# Nanobody recognition of a Deinococcus DUF559 protein

The target is a DUF559 domain-containing protein from Deinococcus, possibly represented here by a single domain. The binder is a nanobody of 123 residues.

Target sequence: MRVIYSAALIQRAREGRQQPTPAERRLWLNFLRGHPARFRRQVPVMGYILDFYSPSARLCLELDGQTHDGAAAQAYDAERTRQLEAAGIRVVRFTNADVLGNLEGVCVKIELALQGEVVSLTRM

Starting nanobody: QLQLQESGPGLVKPSETLSLTCTVSGGPVLSRGYASGWIRQPPGKGLEWIGHIFLSRYTLYNPSLENRVTISVDTSKNQFSLKLSSVTAADTAVYYCARSRLSADRPATPDVRGQGTLVTVSS

Structure prediction before any mutation:
Amino acid sequence: MRVIYSAALIQRAREGRQQPTPAERRLWLNFLRGHPARFRRQVPVMGYILDFYSPSARLCLELDGQTHDGAAAQAYDAERTRQLEAAGIRVVRFTNADVLGNLEGVCVKIELALQGEVVSLTRM
Amino acid sequence: QLQLQESGPGLVKPSETLSLTCTVSGGPVLSRGYASGWIRQPPGKGLEWIGHIFLSRYTLYNPSLENRVTISVDTSKNQFSLKLSSVTAADTAVYYCARSRLSADRPATPDVRGQGTLVTVSS
């Protein structure tokens, strides 16, 4: 099986980077843009567009809005996460409300994820 | 057994830069699950966080101070430092260096703190 990135997928990734949501803009400008893990925005990977991705950490950060409620949307998101994780990419999700209202907490969660911690940590 | 000790001038003139160093012993200056940082307590007021440096070397500052503050680390000396520029009398406070346990659910709370050093901003 070959992976083909269509021109439409590449264009949607470029457009997403040009028109970020308020939460995406806040997280990017205040934390991710200068981060040593070298996050990139709206990255096409395996046929998905990832909100933020660090290749060196193999860490994907997703900002979830309220646009995909329901069982079908939840199944799609679970399959997306499963496929990315099978390829060795960790996915960490935040709500837009957390980014807009608790950026410090979001930044701490990202730092813990970069250290290899699970967001709901049980220390070993 | 981890110990933190602040050092630096206790008197700084207005408009100048406050500079403090924290020397860490009994453990590494940066460690997994923690952040190293600075807090202060102005006279008669509560504690105010200034900023943290993470294991990644990224720094996160209190927004009210971020245009004047720099936190840096020197792992070869096992030290981290604070520089606060353009000081005024409002910056008079007891300054503490601290290691804070990171938590996704709660604000970072110091689990080890230095004894504190008073810095007075005065002509």

Numbering runs sequentially along each chain and follows no antibody scheme. The site centres on a target helix that presents nonpolar L103, C107, V108 and L112 among polar E104, K109, E111 and Q115. It is flanked by the target segment from N30 to P36 and by the loop from G116 to S120.

All structures and changes in binding described here come from computation, and none is measured experimentally. Each candidate is made from, and compared with, the best design so far, called the template.

## R101D

The first candidate reverses the charge of the nanobody's R101, a CDR3 residue with no stable target contact. Predicted affinity decreases, and the starting design remains the template. The complex cannot be modelled reliably, and the original contacts do not explain the loss.

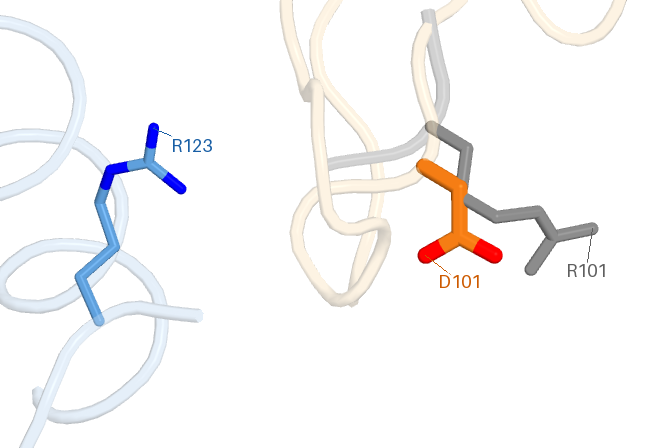
R101D is shown with target R123, with the old side chain in gray, the new one in orange and the target in blue. Only one of the repeated predictions is pictured each time, with dashes for its possible hydrogen bonds; the discussion ignores those that don't recur across predictions.

## F54E

In CDR2, F54 rests against target E111. When it becomes glutamate, computed binding goes down sharply. No dependable binding geometry emerges, but the mutation plausibly costs a broad packing surface while setting one negative charge beside another.

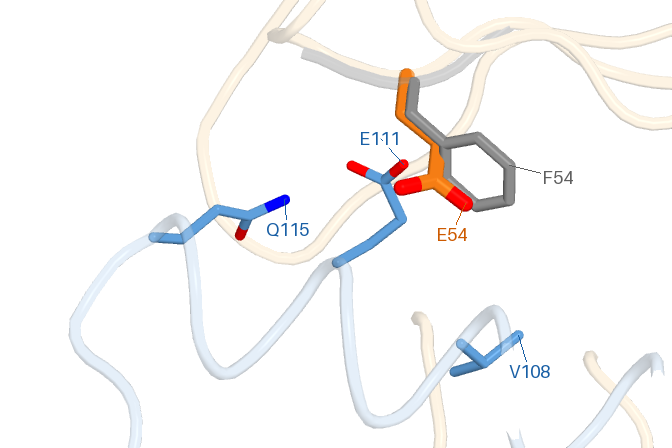
F54E is laid onto the template's pose beside target V108, E111 and Q115.

## R32N

Asparagine replaces R32 of CDR1, which lies along target Q115, hydrogen bonds to its backbone and forms a salt bridge with target E117. This candidate is a poorer predicted binder. Its placement is uncertain, although a short, neutral amide would be expected to lack both the reach and the charge that arginine uses here.

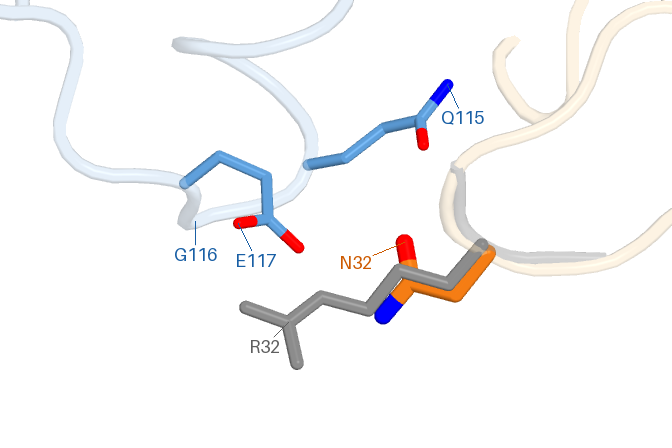
R32N appears with target Q115, G116 and E117.

## Y58L

Y58 in CDR2 hydrogen bonds to the backbone of target N30 and nestles against F31, H35 and P36. With leucine in its place, predicted affinity decreases greatly, and no clear docking arrangement is found. Leucine has neither the ring nor the hydroxyl, which suggests that aliphatic bulk alone does not satisfy this target loop.

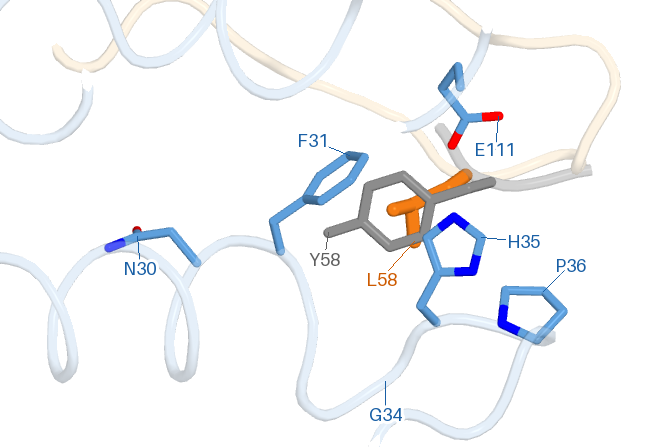
Y58L is drawn with target N30, F31, G34, H35, P36 and E111.

## Y34V

This mutation puts valine at Y34, a CDR1 position that does not consistently touch the target. Computed binding goes down. The candidate has no trustworthy pose, and direct contacts offer no explanation. The tyrosine may help support the nanobody's own loops.

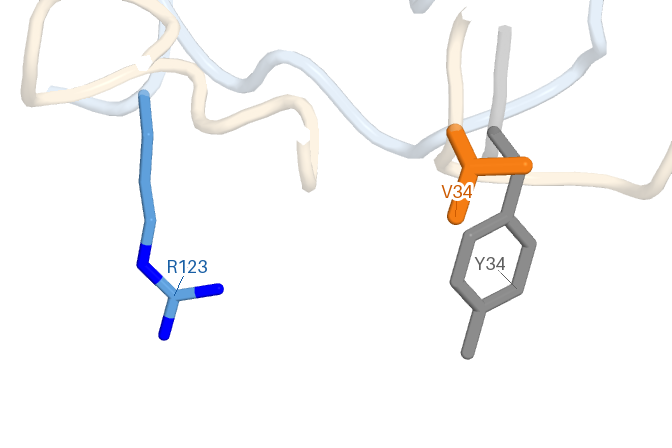
Y34V is shown with target R123.

## L102I

L102 of CDR3, which sits on target V108 and L112, changes to its isomer isoleucine. The result is a much poorer predicted binder whose contacts cannot be assigned. Isoleucine branches at the beta carbon, next to the backbone, and may therefore fit this nonpolar patch badly or disturb the CDR3 loop.

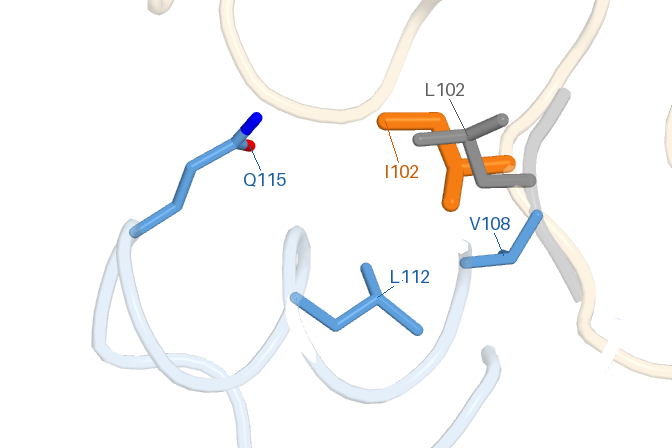
L102I appears with target V108, L112 and Q115.

## F54N

The template is still the starting design, and its F54, packed against target E111, now becomes asparagine. Predicted affinity decreases steeply, leaving the binding geometry unresolved. Because a neutral amide also fares badly, charge repulsion is unlikely to be the whole explanation for F54E. Loss of the large nonpolar ring fits both results.

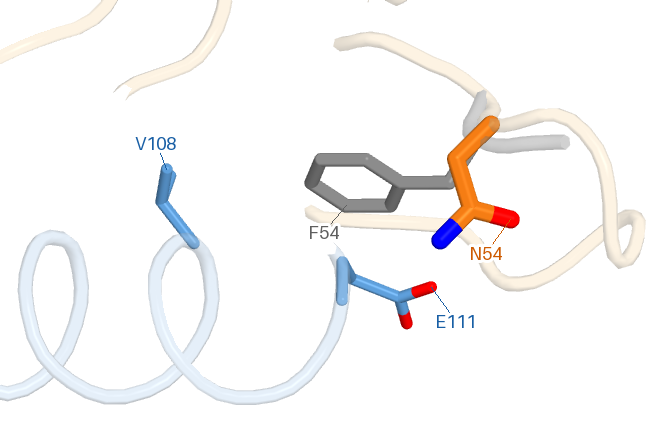
F54N is overlaid on the template's pose with target V108 and E111.

## L60V and A104Q

Two mutations come together: valine for CDR2 L60, which touches target E104, and glutamine for CDR3 A104, which touches target K109. Computed binding goes up, and this candidate becomes the template.

The nanobody shifts on the site. Its V60 meets target F31 and C107, while its Q104 reaches target V119 and hydrogen bonds to the backbone of S120. Nanobody H52 gains packing and a hydrogen bond with target E104, and F54 gains contact with target F31. In exchange, L55 leaves target Q115, and S56 and Y58 lose their hydrogen bonds to target E111 and N30, respectively. Glutamine's longer polar reach may help, but neither mutation can be credited alone.

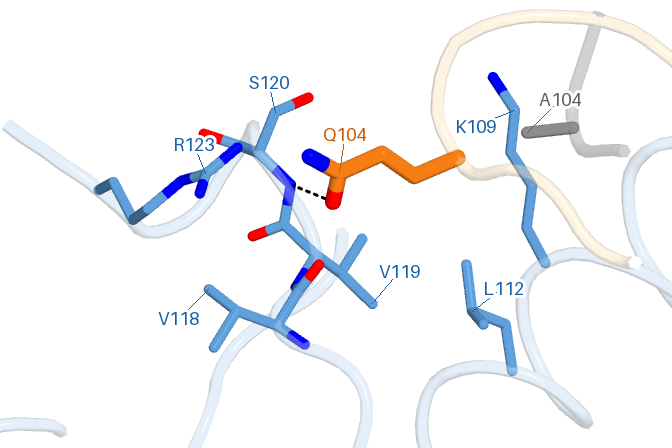
A104Q is shown with target K109, L112, V118, V119, S120 and R123.

## G33N

G33 in CDR1 uses its backbone to hydrogen bond with target Q115. Changing it to asparagine gives a poorer predicted binder, so glycine stays. The hydrogen bond survives, leaving the loss unexplained by contacts. Perhaps the loop prefers a conformation that glycine adopts more easily.

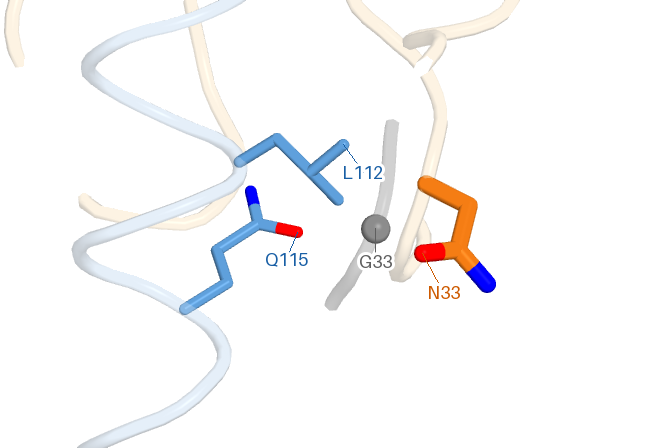
G33N is drawn with target L112 and Q115.

## Y58L and Q104H

In this template, Y58 lies against target F31, G34, H35 and P36 and hydrogen bonds to the backbones of F31 and H35, while Q104 engages target V119 and S120. They become leucine and histidine, respectively. Computed binding goes down by a wide margin, and the pair is dropped. No reliable complex is available to inspect. The earlier Y58L result makes leucine a likely contributor, but the effect of histidine cannot be separated.

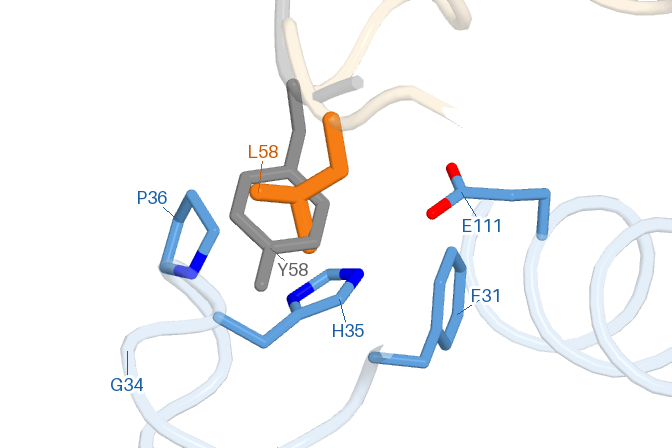
Y58L appears with target F31, G34, H35, P36 and E111.

## Y58N

The same tyrosine, with its packing and hydrogen bonds along the target's F31 loop, now changes to asparagine. Predicted affinity increases greatly, and Y58N joins the template.

N58 keeps the hydrogen bond to the backbone of target F31 and still touches F31, H35 and P36. Nearby, F54 gains packing against target C107 and V108, and S56 recovers its bond to target E111. Nanobody P63 loses contact with target N30 and L103, as does A108 with target V108. Leucine and asparagine are similar in size, so their contrast points to a need for hydrogen bonding here. Asparagine may improve on tyrosine by supplying it compactly, letting CDR2 settle against the helix.

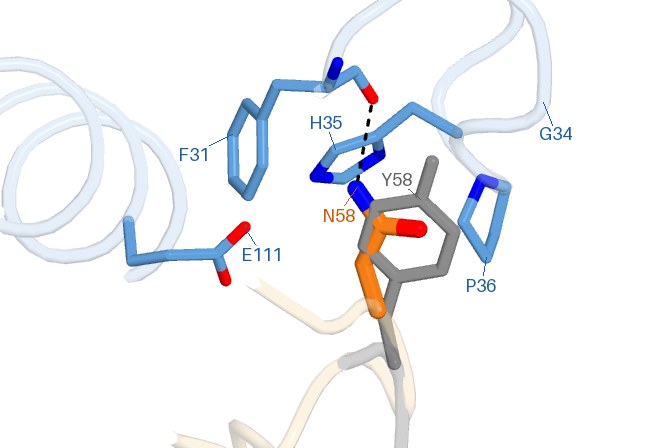
Y58N is shown with target F31, G34, H35, P36 and E111.

## V60L and P107G

The nanobody's V60, in contact with target F31, L103 and C107, returns to leucine, and its P107, a CDR3 residue without persistent contacts, becomes glycine. The candidate is a better predicted binder, and both mutations are carried forward.

L60 keeps valine's partners and adds target E104, whereas G107 only grazes target E104 and V108. Nanobody Q104 gains a hydrogen bond to target E117. Packing is lost between W49 and H52 of the nanobody and target E104, and between F54 and target C107. Leucine may fill the space better, or glycine may let CDR3 relax, but the paired change cannot distinguish these possibilities.

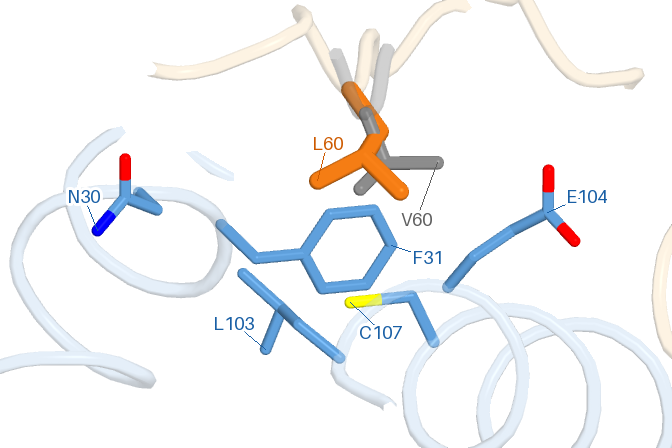
V60L is drawn with target N30, F31, L103, E104 and C107.

## L102V

Valine shortens the nanobody's L102, which still covers target V108 and L112. Predicted affinity decreases, and leucine is retained. V102 touches the same partners, but the bond from Q104 to target E117 disappears. Together with L102I, tried on an earlier template, this suggests that beta branching suits the position less well than leucine's shape does.

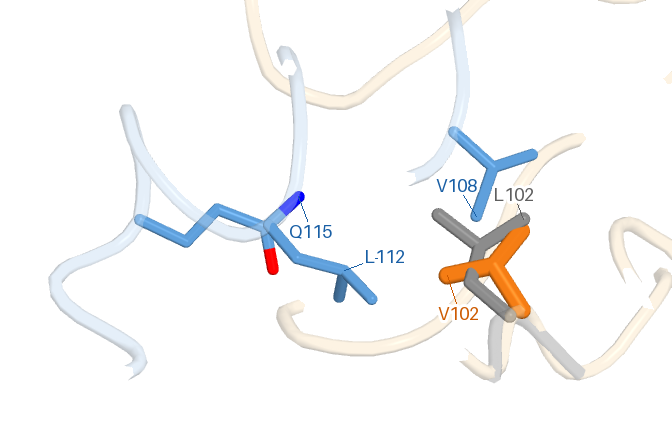
L102V appears with target V108, L112 and Q115.

## R32S and F54D

Serine replaces R32, which lies against target Q115 and bonds to its backbone, and aspartate replaces F54, which contacts target F31 and E111. Computed binding goes down heavily, and neither mutation is kept. The pose is too uncertain to interpret. Earlier single mutations at both positions were unfavorable, so either change or both could be responsible.

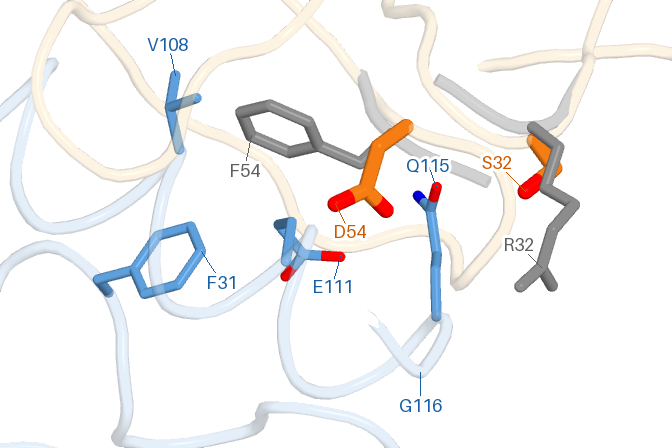
F54D and R32S are laid onto the template's pose with target F31, V108, E111, Q115 and G116.

## F54D and D105Q

F54, the neighbor of target F31 and E111, again becomes aspartate, this time with glutamine replacing CDR3 D105, which has no regular target partner. This is a far poorer predicted binder, with no well-defined placement, and the template is unchanged. Loss of the ring is the likely cause, given F54E and F54N, although D105Q is not tested alone.

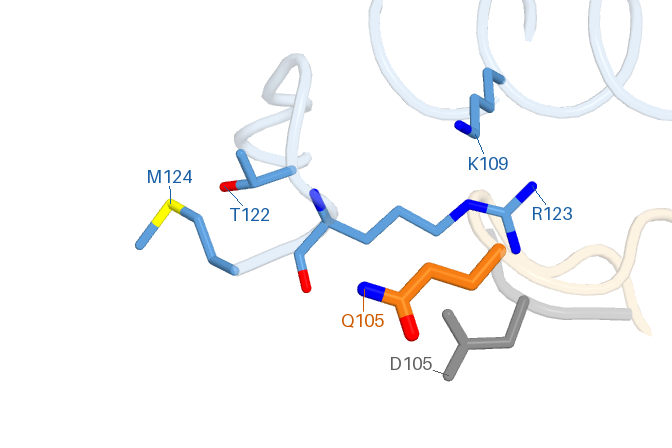
D105Q is overlaid on the template's pose with target K109, T122, R123 and M124.

## The design with Y58N, A104Q and P107G

The best of the series is the candidate produced by V60L and P107G. It differs from the start by Y58N, A104Q and P107G, and it is a far better predicted binder, with a confidently modelled interface.

Final nanobody: QLQLQESGPGLVKPSETLSLTCTVSGGPVLSRGYASGWIRQPPGKGLEWIGHIFLSRNTLYNPSLENRVTISVDTSKNQFSLKLSSVTAADTAVYYCARSRLSQDRGATPDVRGQGTLVTVSS

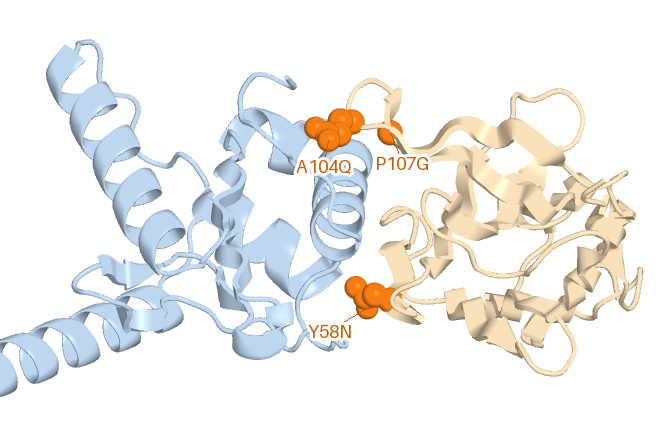
The final complex is shown with the target in pale blue, the nanobody in pale orange and the side chains that differ from the start as orange spheres.

## What the target wants from a binder

The predictions favor a nonpolar centre: the nanobody's aromatic F54 against target F31 and E111, and its L102 on target V108 and L112. Nanobody L60 adds packing around target F31 and C107, although its advantage over valine is not isolated.

Around that centre, they favor polar groups that reach the target's backbone. The clearest is compact N58, bonded to target F31, followed by long R32, bonded to target Q115. Nanobody Q104, which engages the target's E117 to V119, and G107 are supported only as parts of paired mutations. H52 and S56 supply hydrogen bonds to target E104 and E111 but are never varied.

The changes to avoid in the nanobody, by these predictions, are acidic or small polar residues at 54, leucine at 58, beta-branched residues at 102 and a short, neutral side chain at 32. The predictions also favor keeping G33, Y34 and R101, even though none offers the target a steady side-chain contact.